The starting design is a 92-residue minibinder against ModE, a bacterial regulator of molybdenum transport. All structures and outcomes here come from computation, and none has been measured in an experiment.

Target sequence: MTAQETPISDGLNAAPASSASLRLHFHNGERLGPGKIELLEHLARERSISGAARAMGMAYRRAWLLIDDLNRMFAEPVVKTYPGRSQGAGGAELTPFGVRLIALFRAAERRTAEAVALQLRELDEALNPLPLARPASAASPAPAPAMRNADAG

Starting binder: MSEEEKKQETLEEFEELVEAFLEFVMQDKDFKKKFGEGLNFNGKEFKSEDDVKAFAKEVIEHMAKGYEKPLGMSKEELLEIGMDIVKEALAQ

Structure prediction before any mutation:
Amino acid sequence: MTAQETPISDGLNAAPASSASLRLHFHNGERLGPGKIELLEHLARERSISGAARAMGMAYRRAWLLIDDLNRMFAEPVVKTYPGRSQGAGGAELTPFGVRLIALFRAAERRTAEAVALQLRELDEALNPLPLARPASAASPAPAPAMRNADAG
Amino acid sequence: MSEEEKKQETLEEFEELVEAFLEFVMQDKDFKKKFGEGLNFNGKEFKSEDDVKAFAKEVIEHMAKGYEKPLGMSKEELLEIGMDIVKEALAQ
């Protein structure tokens, strides 16, 4: 096998659309995926939970619950909040651990992406070249007769 | 794996963590162009590379806490390694 490292694609933005995503499942039942990490990244830019929620098109209550979950998930808080002076205009920012958490997750994503690159490329090349977004249609071929009689299972 | 090989892998993990942090902070390709606009990030206003370095120093000091014992290195030594990575990235 030659060790020739050629780019998969030379096209402009024809970089493979296929990608892996990472979700960590912890032994205590907690989970950490790209959604929670993205929320934290927006929070760092928006400086408030409500701003981060708007940036993600997410309801404020959902964003608040996700942040609350994150703050309970680890021994150190991920986000700290500041009360507003009036009108409820409080703020929020990442703790140093929160920044570290994002960095850990993104580093893990890179390692995972590198680890599966050959498998993903092989699967990507095997994809049906036609777009597939076909839900089952009522006009599909006639329903299978009596095949449900496999109730001997 | 030898103890020396384990330490080298651990050091690479620390360096990768710093690089991932920098990708998070500098994710926008126009990051440096925004210095004149008063870029705000995590409650910090970034007006120059010095502001990024000050923020990075705080974060890297926290990151170093998990690496001192496995590497047998001080926080200050790890900070120096991490800040060299930051300075190199900002020099681009």

The binder's first helix lays Leu17, Ala20, Phe21 and Phe24 against a largely nonpolar target surface that includes Val99, Ile102, Ala103, Leu104 and Ala107. Alongside, binder Glu16 and Glu23 form salt bridges with target Arg111 and Arg110. Binder Phe41 and Asn42 meet the region around target Ala44, while the binder's third helix covers target Pro96 through Arg100.

## Step 1: positions 20 and 62

Problem: Binder Ala20 rests on target Ala103 and Ala107. Binder His62 hydrogen-bonds to target Glu76 and contacts Pro96, Phe97 and Arg100. Should Ala20Asp/His62Gln be considered a gain-of-binding variant?

Solution: No, it is predicted to lose a great deal of binding. The complex cannot be modelled reliably. Burying aspartate's charge against alanines is a plausible cause, although the two swaps are not separated.

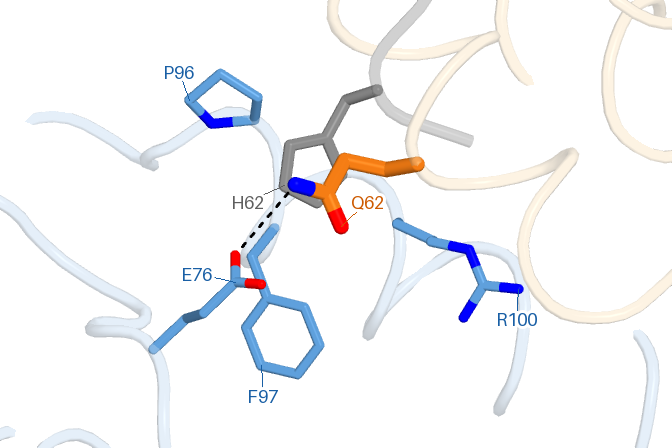
His62Gln near target Glu76, Pro96, Phe97 and Arg100, with the old side chain gray, the new one orange and target residues blue. These views use one predicted model apiece and draw its polar contacts as dashes; a bond that most other predictions lack is treated as absent in the text.

## Step 2: position 55

Problem: Phe55, in the binder's third helix, just grazes target Val99. Where does Phe55Tyr stand relative to the running best?

Solution: Far ahead in predicted binding, and it becomes the running best. Tyrosine also only grazes Val99. Elsewhere, binder Phe24 gains a backbone hydrogen bond to target Arg45, while binder His62 and Met63 ease off target Phe97 and Arg100, respectively. The local contacts do not explain so large a gain.

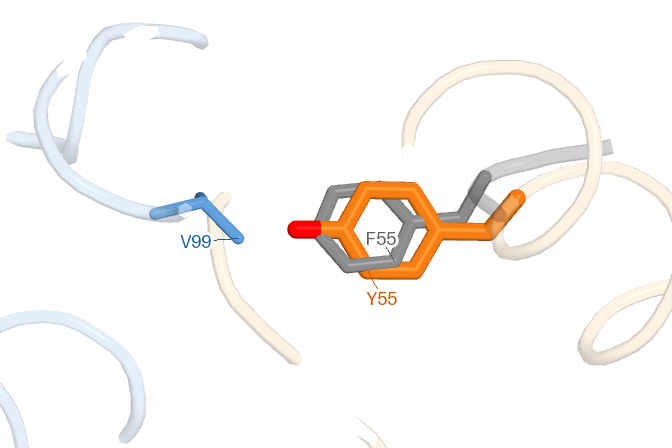
Phe55Tyr beside target Val99.

## Step 3: positions 24 and 62

Problem: Binder Phe24 nestles among target Glu41, Ala44, Leu94 and Ile102, with its backbone bond to Arg45. Binder His62 contacts target Pro96 and Arg100, with a backbone hydrogen bond to the latter. Is Phe24Met/His62Val bad news for binding?

Solution: Yes, predicted binding suffers badly. Met24 meets target Val99, Ile102 and Ala103 instead, and Val62 keeps only the backbone bond. Losing the packing of either ring could contribute.

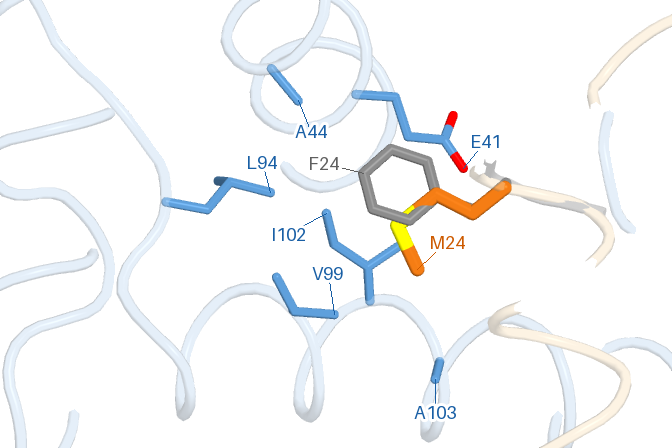
Phe24Met among target Glu41, Ala44, Leu94, Val99, Ile102 and Ala103.

## Step 4: positions 12 and 27

Problem: In the binder's first helix, Glu12 has no lasting target contact, and Gln27 leans on target Arg45. Is Glu12Gln/Gln27Ala a stronger binder?

Solution: Yes, it is predicted to be stronger, and both swaps carry forward. Gln12 and Ala27 only brush target Arg111 and Arg45, respectively, but binder His62 and Met63 regain their contacts with target Phe97 and Arg100. Alanine may steady the helix, though neither swap can be credited alone.

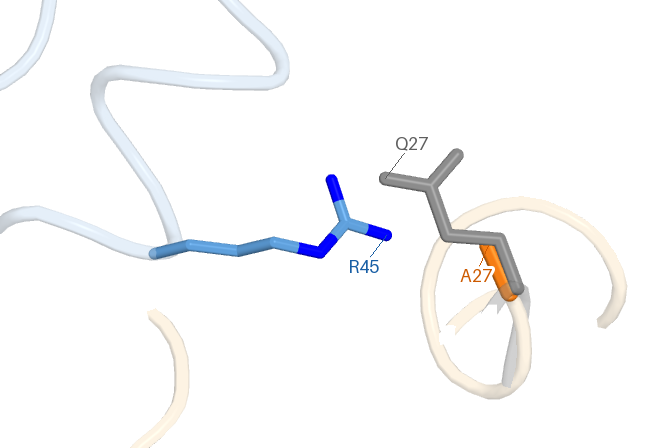
Gln27Ala beside target Arg45.

## Step 5: position 23

Problem: Binder Glu23 forms a salt bridge with target Arg110. Relative to the running best, is Glu23His a tighter or a looser binder?

Solution: Neither; computed affinity is about the same, and Glu23 stays. Histidine hydrogen-bonds to Arg110, which may make up for the lost charge pair.

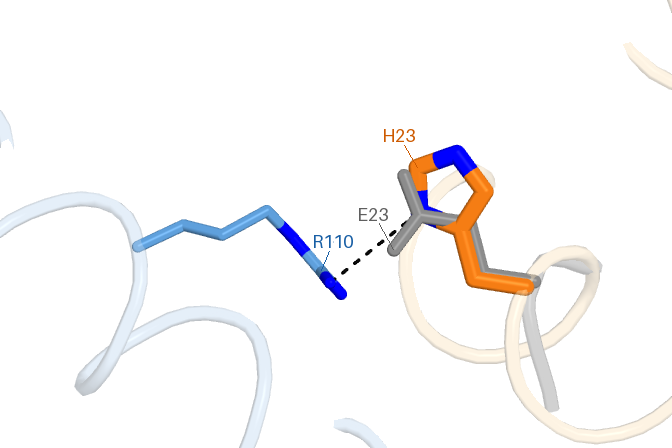
Glu23His beside target Arg110.

## Step 6: position 62

Problem: Binder His62 lies against target Pro96, Phe97 and Arg100, with a backbone hydrogen bond to Arg100. Does His62Met count as a gain of binding?

Solution: No, it loses predicted binding. Methionine retains only Pro96, and binder Met63 also slips from target Arg100. A flexible, nonpolar side chain seems a poorer neighbour for that arginine.

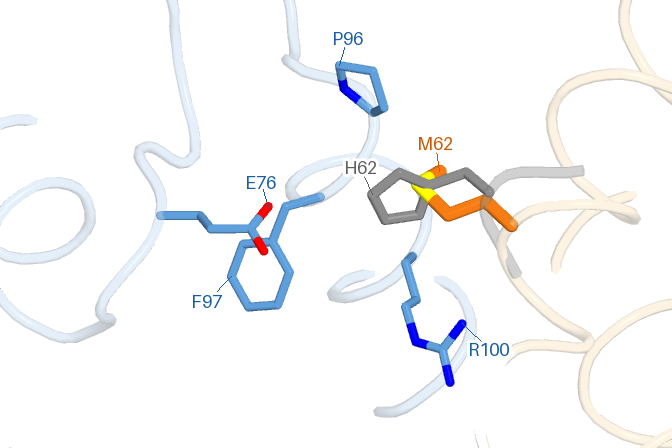
His62Met near target Glu76, Pro96, Phe97 and Arg100.

## Step 7: position 85

Problem: Ile85, in the binder's fifth helix, makes no persistent contact with the target. Where does Ile85Met stand against the running best?

Solution: Ahead in predicted binding, so it is kept. Met85 does not engage the target either, and binder His62 and Met63 again loosen from target Phe97 and Arg100. The contacts do not explain the gain; altered packing within the binder is one possibility.

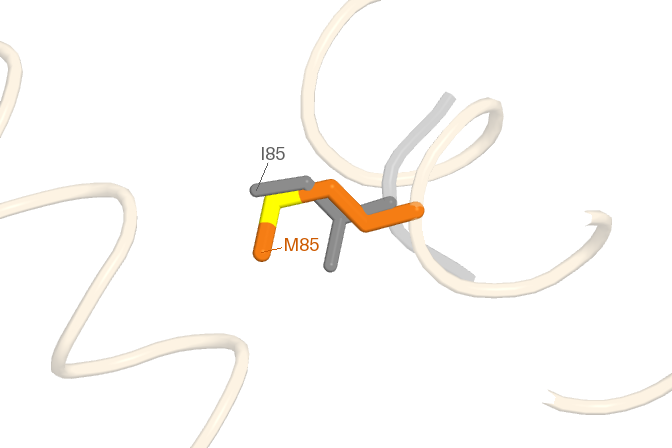
Ile85Met, with no target residue near enough to draw.

## Step 8: positions 16 and 63

Problem: Binder Glu16 forms a salt bridge with target Arg111, while binder Met63 skims target Val99, Arg100 and Ala103. Does Glu16Val/Met63Glu spell trouble for binding?

Solution: Yes, modelled binding falls sharply, and no dependable bound arrangement emerges. The pair removes the acid facing Arg111 and puts another near nonpolar target residues, and either change could hurt.

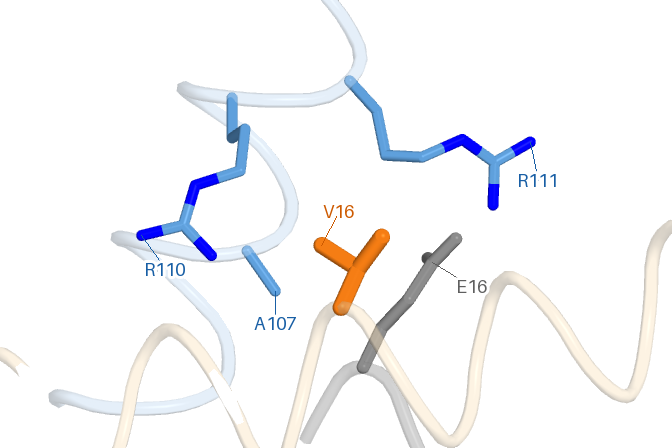
Glu16Val near target Ala107, Arg110 and Arg111.

## Step 9: position 17

Problem: Binder Leu17 sits against target Ala103 and Leu104. Is Leu17Asp a stronger binder?

Solution: No, it is predicted to be far weaker, with its placement on the target uncertain. Aspartate would probably have to shed water against a nonpolar patch that offers its charge nothing in return.

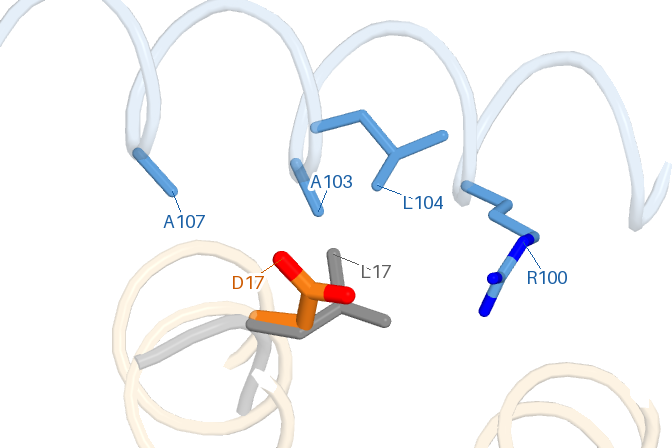
Leu17Asp near target Arg100, Ala103, Leu104 and Ala107.

## Step 10: positions 41 and 65

Problem: Phe41, on the binder's first strand, covers target Ala44 and Arg45. Lys65, in a binder loop, has a backbone hydrogen bond to target Arg100. Is Phe41Lys/Lys65Glu tighter or looser than the running best?

Solution: Much looser, by prediction, and no trustworthy complex is obtained. Trading a ring for a positive charge beside Arg45 may be costly, but the charge reversal at binder position 65 could also matter.

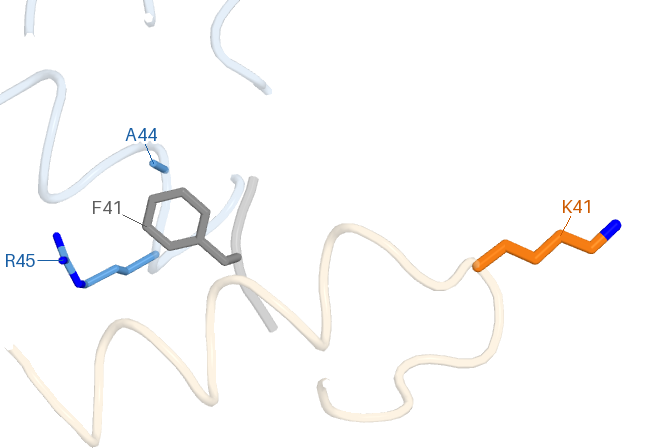
Phe41Lys, laid onto the earlier design's pose, beside target Ala44 and Arg45.

## Step 11: position 62

Problem: Binder His62 now touches target Pro96 and Arg100 and keeps its backbone bond to Arg100. Should His62Asn be considered a gain-of-binding variant?

Solution: No, the predicted effect is neutral, and His62 stays. Asparagine keeps just the backbone bond, and binder Phe24 stops resting on target Arg45. Set beside methionine, this suggests that a polar residue preserving that bond can do without the ring.

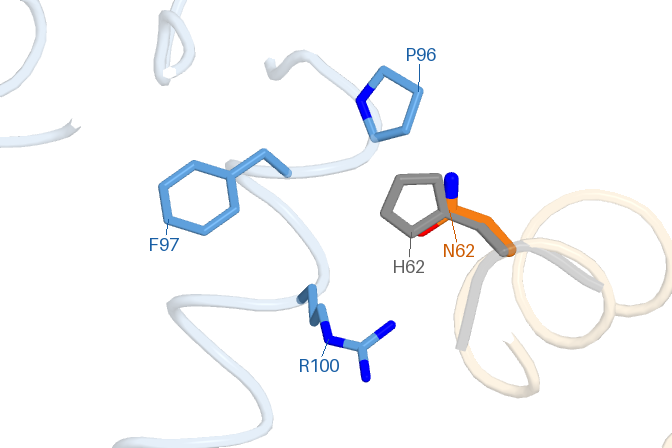
His62Asn near target Pro96, Phe97 and Arg100.

## Step 12: position 17

Problem: Binder Leu17 makes nonpolar contact with target Ala103 and Leu104. Where does Leu17Asn place relative to the running best?

Solution: Far behind in computed binding. Asparagine keeps only Leu104, and binder Lys65 loses its bond to target Arg100. New contacts from binder Phe24, Asn42 and Glu58 to target Val99, Glu93 and Pro96, respectively, do not compensate. Since asparagine and aspartate both fare badly, the position probably needs nonpolar bulk, beyond simply being uncharged.

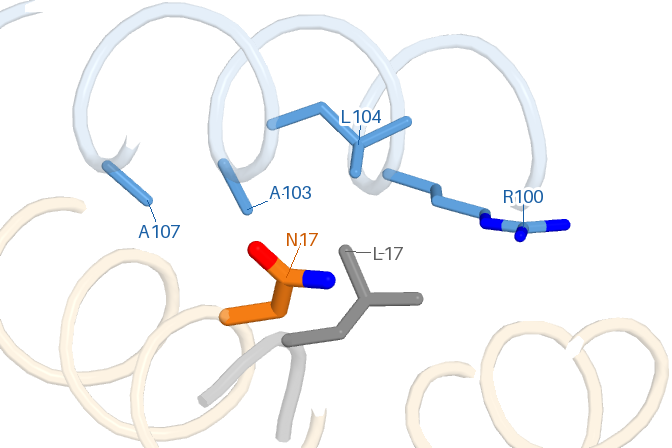
Leu17Asn near target Arg100, Ala103, Leu104 and Ala107.

## Step 13: position 24

Problem: Binder Phe24 contacts target Glu41, Ala44, Arg45, Leu94 and Ile102, with a backbone bond to Arg45. Is Phe24Asn bad news for binding?

Solution: Yes, predicted binding suffers greatly. Asparagine hydrogen-bonds to Glu41 and Arg45 and keeps the backbone bond, but fits closely against Glu41 alone. Added hydrogen bonds apparently cannot replace a ring that spans this hollow.

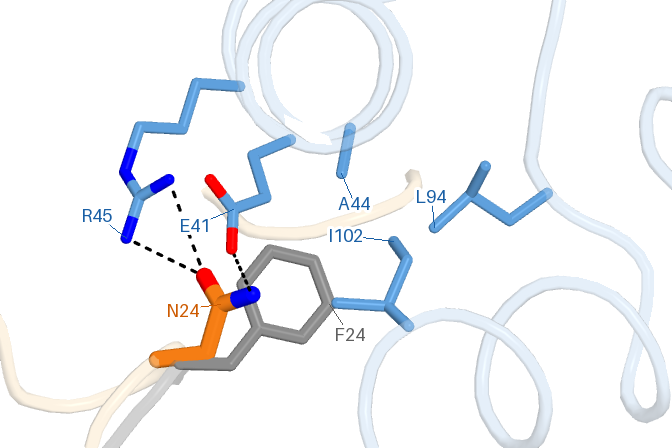
Phe24Asn among target Glu41, Ala44, Arg45, Leu94 and Ile102.

## Step 14: position 20

Problem: Binder Ala20 touches target Ala103 and Ala107. Does Ala20Trp make a stronger binder?

Solution: No, it is expected to be much weaker. Tryptophan reaches target Ile102, Ala103 and Arg106, and binder Glu9 and Glu13 pick up salt bridges with target Arg111. However, binder Glu23 loses its bridge to target Arg110, binder Phe24 leaves target Ile102, and binder His62 loses its backbone bond. The bulky ring probably forces the helices out of their close fit.

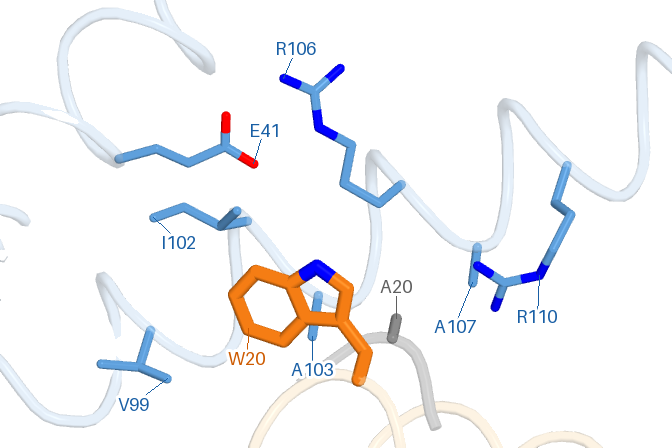
Ala20Trp among target Glu41, Val99, Ile102, Ala103, Arg106, Ala107 and Arg110.

## Step 15: position 16

Problem: Binder Glu16 pairs its charge with target Arg111. Is Glu16Leu a tighter or a looser binder than the running best?

Solution: Looser, as modelled. Leucine lies against target Ala107, Arg110 and Arg111, while binder Glu13 and Glu19 form salt bridges with Arg111 and Arg110. These apparently fall short of the original charge pair.

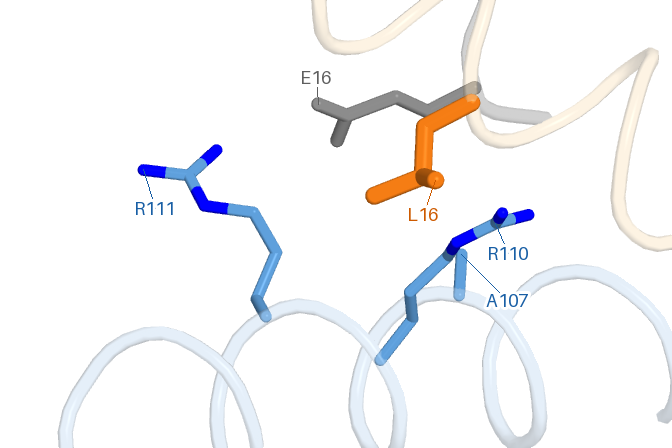
Glu16Leu near target Ala107, Arg110 and Arg111.

## What the target wants

The best design overall is Glu12Gln/Gln27Ala/Phe55Tyr/Ile85Met. It ranks far above the start in predicted binding, and its interface is modelled with confidence.

Final binder: MSEEEKKQETLQEFEELVEAFLEFVMADKDFKKKFGEGLNFNGKEFKSEDDVKAYAKEVIEHMAKGYEKPLGMSKEELLEIGMDMVKEALAQ

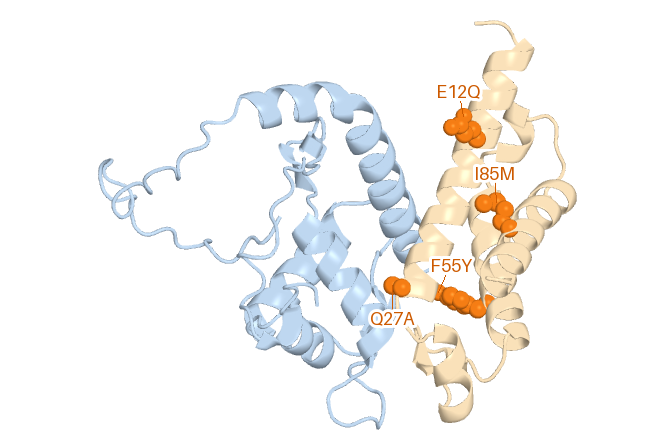
The final complex, with the target pale blue, the binder pale orange and side chains that differ from the start as orange spheres.

The retained swaps all lie at or beyond the edge of the interface, so their benefit is probably indirect. At its centre, the predictions favor a binder helix with nonpolar bulk at 17, a small side chain at 20 and an aromatic ring at 24. They prefer glutamate at 16, facing target Arg111, and accept glutamate or histidine at 23 and histidine or asparagine at 62.

Binder Phe21 and Val59 cover target Val99, binder Asn40, Phe41 and Asn42 engage the patch of target Ala44, Arg45, Arg47 and Leu94, and binder Lys65 bonds to target Arg100, though none of these is tested alone. The predictions argue against small polar residues at binder positions 17 and 24, a bulky ring at 20, and nonpolar replacements at 16 and 62.